# Fitting a minibinder to a helical face of maltokinase

The binder covers a mostly helical surface of maltokinase, where a patch of hydrophobic side chains is bordered by arginines and aspartates. It is a 64-residue minibinder that lays two helices across this patch.

Target sequence: MPQPAVRDVAGMLRSFDYAGRSVDPRQPDWAVRCRAAYCSGYGEAAGRDPRTEPVLLRAYETDKAVYEVLYEARHRPEWLPVPMAAVRRLATADPAA

Starting binder: HRYEERRESSEEERRASRRTNRKLQRLLKLVDSGDGDPGSSSSKRAVIARELEAFFRELKREDD

Predicted complex (target, then binder):
């Protein structure tokens, strides 16, 4: 059975980055903490922390972030910094390196 | 037997990571090269949006 859980988790991580802009646009640590807490809680509830598949999780989050960049650049350019911060983070966090 | 699976899995992970890295680096190059002087930011955003759309179409054509 395919495991869409990692894909769904990736989408949720994107939501935290967007919500972080509304809560405190200068607190990047808020989203870091939320992403970590969500993965831990998901692992407790589902029996497996999605960060045990870090290459796959990164790949899914990257595809979503790329789409967000295209969307925001076209439709909401003032939001572009949100997905671009994720792109920069993902570029420096290669778990296969 | 198990060595073969671990080796193939590791190679698959490295290949997937390289695809992800290429997407990220190309996107960073497009957006960062669009950092501009004042006075033209809406025109530059339109150019960046067109380049990003072409990039996205290229990625979809390369998809399996």
């Amino acid at each position: 059975m395919p495991q869409p859980a990692v894909r769904d988790v990736a989408g949720m991580l994107r939501s935290f980055d967007y919500a972080g802009r509304s809560v405190d646009p200068r607190q990047p640590d808020w989203a870091v903490r939320c992403r970590a807490a969500y993965c831990s809680g998901y692992g407790e509830a589902a029996g497996r922390d999605p960060r045990t598949e870090p290459v796959l999780l990164r790949a899914y989050e990257t595809d979503k972030a790329v789409y967000e960049v295209l969307y925001e650049a076209r439709h909401r350019p003032e939001w572009l910094p949100v997905p671009m911060a994720a792109v920069r983070r993902l570029a420096t966090a290669d778990p296969a390196a | 037997h198990r060595y073969e699976e671990r080796r193939e899995s590791s190679e698959e992970e490295r290949r997937a990571s390289r695809r992800t890295n290429r997407k990220l680096q190309r996107l960073l190059k497009l957006v960062d090269s669009g950092d501009g002087d004042p006075g033209s930011s809406s025109s530059k955003r339109a150019v960046i949006a067109r380049e990003l759309e072409a990039f996205f179409r290229e990625l979809k054509r390369e998809d399996d």

All structures and binding effects here are computed, with nothing measured in the lab. Each step mutates the binder, starting from the best design so far, and is judged against that design.

## The hydrophobic patch and its charged border

Step 1 is L24->G + E53->M. Binder L24, in helix 1, sits against target T62, V87, L90 and A91, while binder E53, in helix 2, forms a salt bridge with target R74. The pair is expected to weaken binding greatly. The variant cannot be placed reliably on the target, so its contacts are unknown. Plausibly, glycine empties a hydrophobic site and loosens the helix, while methionine gives up the charge pairing.

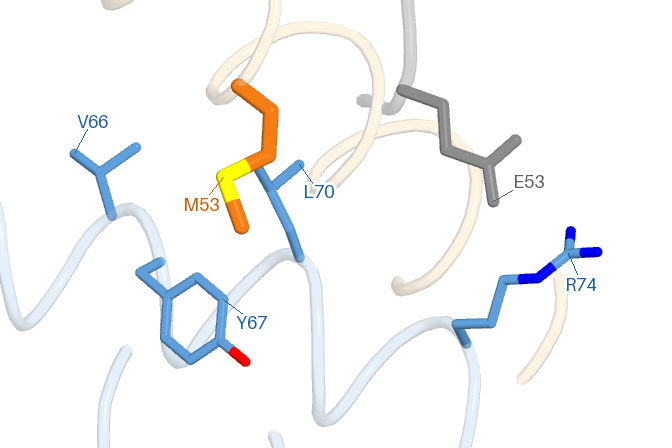
E53->M laid onto the earlier pose near target V66, Y67, L70 and R74, with the old side chain gray, the new one orange and target residues blue. These views use one predicted model apiece and draw its polar contacts as dashes; the description keeps to bonds found in a majority of the models.

Step 2, L24->M + E53->D, changes the same packed leucine and salt-bridging glutamate. Under these mutations, predicted affinity goes down sharply, again with no dependable bound structure. Hydrophobicity and charge are both preserved, which suggests that shape or reach matters at one or both positions.

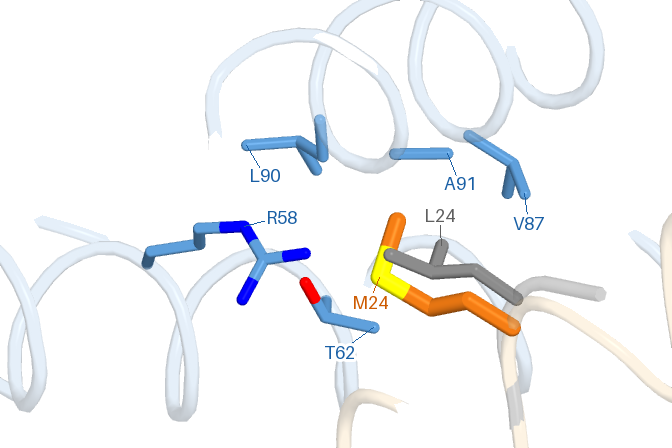
L24->M among target R58, T62, V87, L90 and A91.

Step 3 is T20->L + N21->Y, in helix 1. The threonine rests on target R58 and T62, and the asparagine hydrogen-bonds to target R58 and D94. There is reason to expect much weaker binding. No clear binding mode emerges, but a bulky tyrosine probably cannot reproduce the hydrogen bonds of a compact amide.

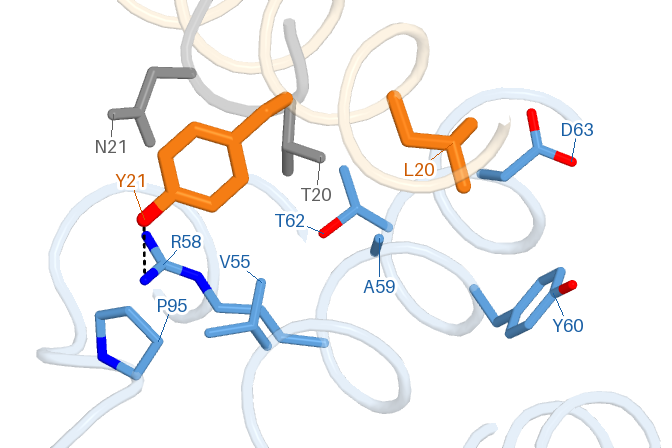
T20->L + N21->Y with target V55, R58, A59, Y60, T62, D63 and P95.

## Along helix 2

Step 4, still from the starting binder, is V31->M + L52->F. Binder V31 in helix 1 touches target M84, and binder L52 in helix 2 touches target V69 and L70. This is expected to leave binding about as it is, and the mutations are not kept. Both new side chains retain the old partners. Binder D32 loses its salt bridge to target R88, and binder D63 comes near the like-charged target D63, which may offset any gain in packing.

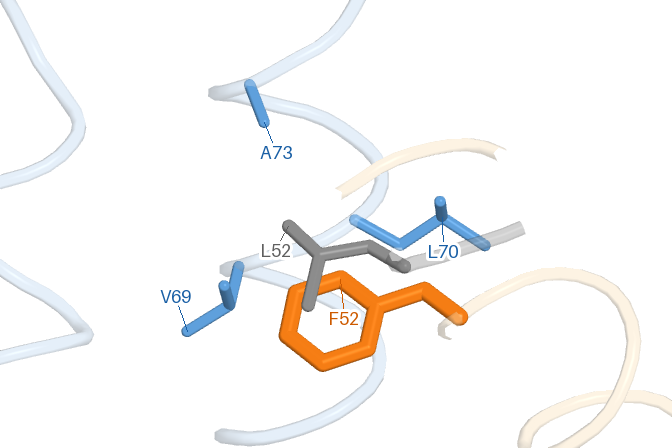
L52->F beside target V69, L70 and A73.

Step 5 is E4->R + L52->F. Binder E4, early in helix 1, has no lasting target contact, and the leucine again starts against target V69 and L70. Under this pair, computed affinity goes up, and both mutations are carried forward.

The binder shifts, seating F52 against target V66, V69, M84 and V87. Binder N21 and Q25 gain hydrogen bonds to the backbone of target A91, while binder E13, S17 and T20 lose contacts. The ring seems to span the hydrophobic patch better than leucine. However, the same mutation brought no gain in step 4, and E4->R is never tried alone, so the credit belongs to the pair.

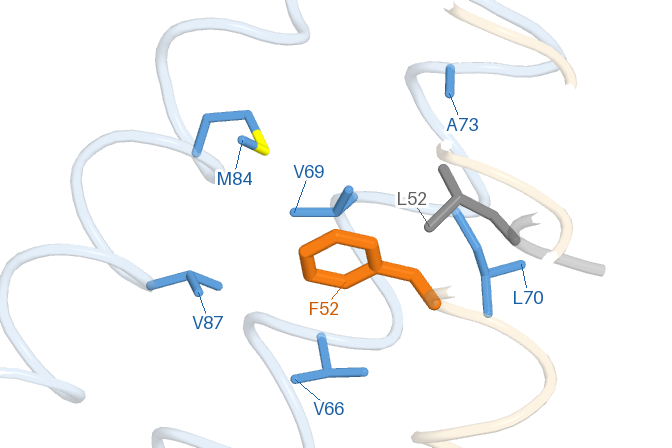
L52->F with target V66, V69, L70, A73, M84 and V87.

Step 6, R45->M + L59->F, alters opposite ends of helix 2, where the arginine leans on target P77 and the leucine on target D63. There is reason to expect that this makes binding weaker. Both contacts survive, and the methionine also reaches target L80, so the contacts do not explain the decline.

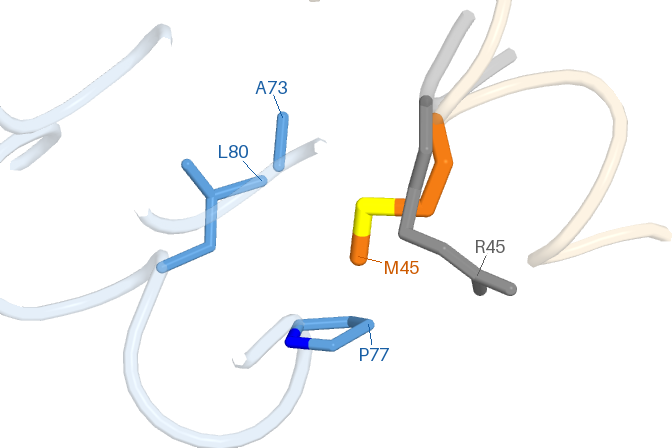
R45->M near target A73, P77 and L80.

Step 7 is S43->A + F56->H, both in helix 2. The serine has no regular partner on the target, and the phenylalanine lies against target V66, Y67 and L70. The combination is expected to improve binding greatly, and it becomes the best design so far.

Binder H56 stays against target Y67 and now touches and hydrogen-bonds to target D63. On helix 1, S17, R18 and N21 gain hydrogen bonds to target D94, the A96 backbone and R58, respectively. Histidine likely suits this border because it offers the aspartate a polar partner while remaining a flat ring. Alanine may also stabilize the helix, and the two effects cannot be separated.

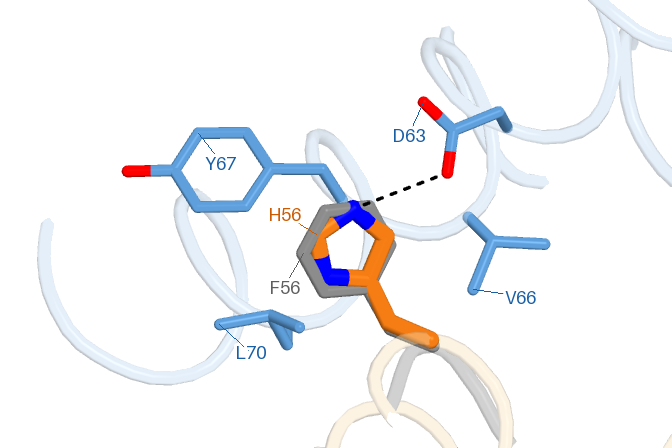
F56->H with target D63, V66, Y67 and L70.

## Helix 1 and the target's terminal loop

Step 8, A16->F + T20->A, changes two helix 1 residues that now have no consistent target contact. Under these mutations, modelled affinity goes down. Neither new residue engages the target, and binder S17, R18 and N21 lose contacts with D94 and A96 in the target's loop. The cost therefore looks indirect, perhaps a small change in how the helix sits.

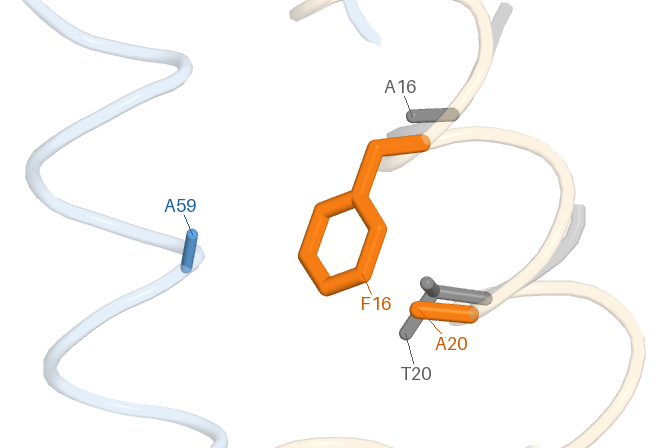
A16->F + T20->A near target A59.

Step 9 is S9->M + A16->F, again at helix 1 positions without a stable partner. There is reason to expect weaker binding. The methionine reaches target V55, P95 and A96, and the phenylalanine meets target A59, but binder R14, R18 and N21 lose contacts with the loop. The added packing may displace interactions that are worth more.

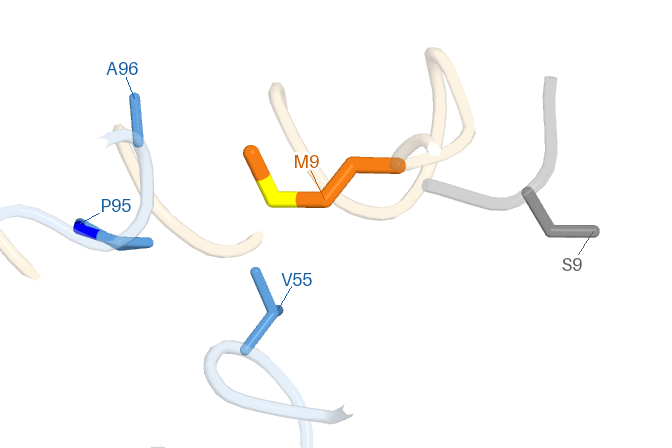
S9->M with target V55, P95 and A96, the old binder laid onto the new pose.

Step 10 is A16->F + V31->I. The alanine has no steady contact, and the valine only grazes target M84 and R88. The pair is expected to weaken binding. Neither replacement holds onto the target, and binder S17 and N21 lose hydrogen bonds to target D94 and R58, respectively. Every variant with A16->F has fared worse, though always with a second mutation present.

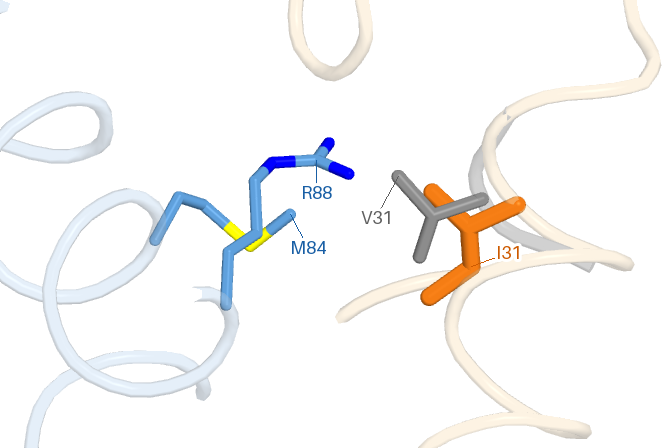
V31->I beside target M84 and R88.

Step 11, Y3->E + V31->I, changes that same valine along with a tyrosine near the binder's N terminus that has no lasting target contact. Under this pair, predicted affinity falls. Neither new side chain finds a partner, and binder S17 and N21 lose contacts with target D94, for reasons that are unclear.

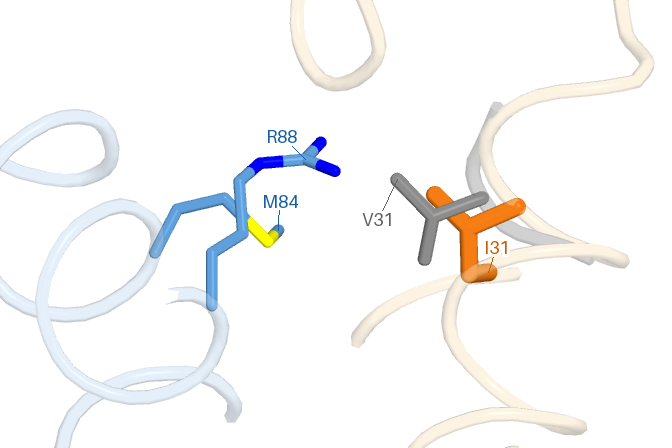
V31->I with target M84 and R88.

Step 12 is R7->E + L30->V, at two helix 1 positions that do not regularly touch the target. There is reason to expect that it makes binding weaker. The replacements stay out of contact too, yet binder S17 and R18 lose their hydrogen bonds to the loop, and binder L59 leaves target V66. The charge reversal or valine's poorer helix propensity could be responsible.

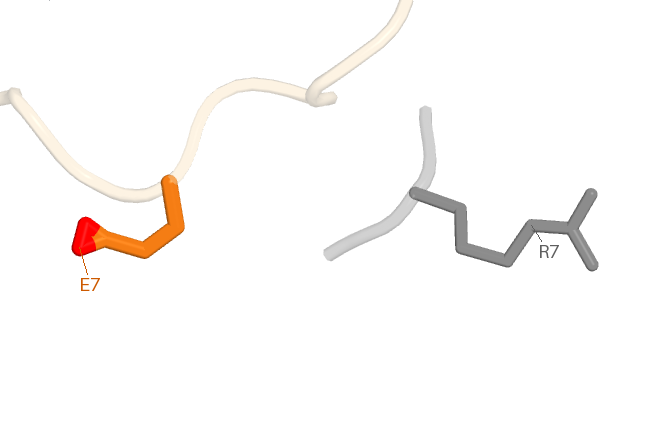
R7->E with the old binder laid onto the new pose and no target residue near enough to draw.

## Around target V66 and V87

Step 13 is Y3->E + L59->F. The tyrosine has no settled contact, while the leucine now rests on target V66. These mutations are expected to weaken binding. Binder E3 finds no partner, F59 lies against target A59 and D63 instead of V66, and binder S17 loses its bond to target D94. As in step 6, the ring ends up beside an aspartate, probably a poor neighbor for it.

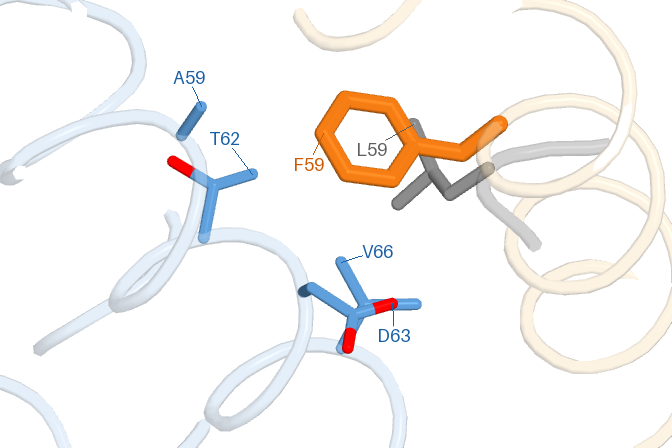
L59->F near target A59, T62, D63 and V66.

Step 14 is F52->W + F55->V, in helix 2. Binder F52 spans target V66, V69, M84 and V87, and binder F55 also covers V66. Under this pair, computed affinity drops steeply. The binder shifts, with the tryptophan touching target V66 and L70 and hydrogen-bonding to the V66 backbone. The new valine makes no steady contact, and several loop contacts disappear. Tryptophan may be too large for the phenylalanine's seat, and valine too short to reach the target.

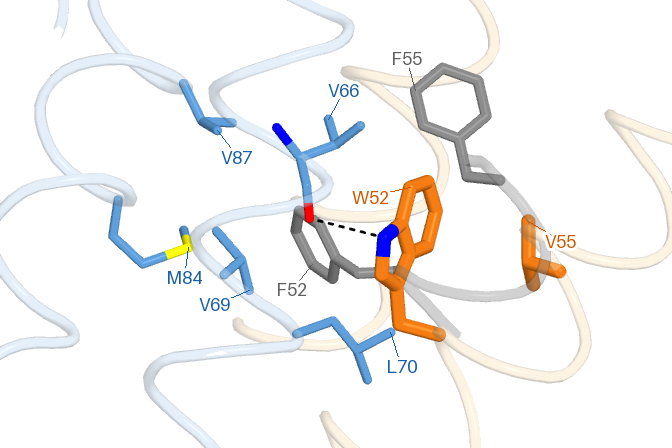
F52->W + F55->V with target V66, V69, L70, M84 and V87.

Step 15 is L24->Y + L28->V, in helix 1. Binder L24 contacts target V87 and A91, and binder L28 contacts target V87 and R88. There is reason to expect far weaker binding. The tyrosine adds target T62, V66 and L90, but the valine keeps only R88, and binder S17, R18 and N21 lose loop contacts. A bulkier side chain next to a shorter one may keep the helix from lying flat.

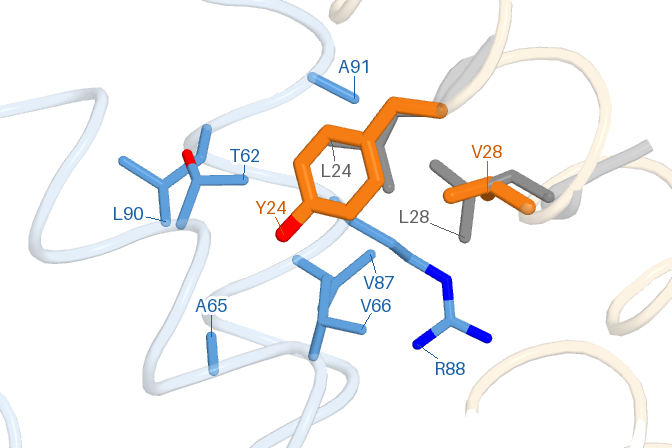
L24->Y + L28->V among target T62, A65, V66, V87, R88, L90 and A91.

Step 16, F52->K + L59->M, replaces the ring in the hydrophobic patch and the leucine on target V66. It is expected to weaken binding greatly. Neither new residue keeps a target contact, and the binder moves, regaining early contacts through its E13 and T20 while losing several at the loop. Burying a lysine's charge among valines and methionine is probably too costly.

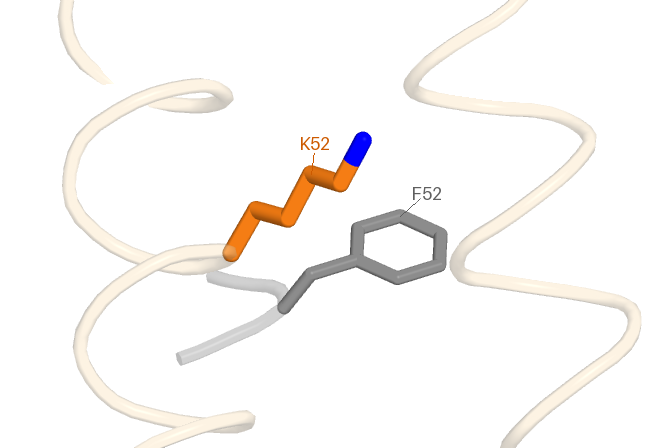
F52->K with the old binder laid onto the new pose and no target residue close enough to show.

## What this surface wants

The best design overall comes from step 7. It carries E4->R + S43->A + L52->F + F56->H and is predicted to bind far better than the starting binder.

Final binder: HRYRERRESSEEERRASRRTNRKLQRLLKLVDSGDGDPGSSSAKRAVIAREFEAFHRELKREDD

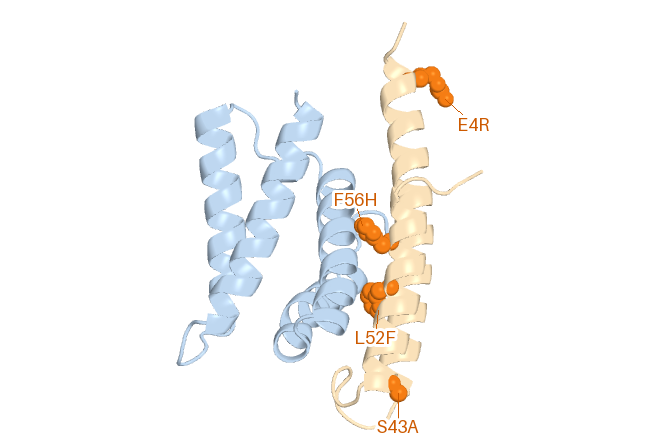
The final complex, with the target pale blue, the binder pale orange and the side chains that differ from the start as orange spheres.

The predictions favor a hydrophobic center of closely matched size: phenylalanine at binder position 52 against target V66, V69, M84 and V87, leucines at 24 and 28 over target V87, and binder F55 and L59 on target V66.

Around that center they favor polar partners. Binder H56 bonds to target D63, and binder E53 and D32 pair with target R74 and R88. Binder S17, R18, N21 and Q25 hydrogen-bond to target D94, the A96 backbone, R58 and the A91 backbone, respectively. Binder R4 and A43 make no steady contact, and their individual value is unknown.

The predictions argue against lysine or tryptophan at binder position 52, glycine, methionine or tyrosine at 24, and phenylalanine at 16 or 59, although each was tried only as part of a pair. They also disfavor adding bulk at the expense of contacts with the target's D94 and A96 loop, whose loss repeatedly accompanies weaker predicted binding.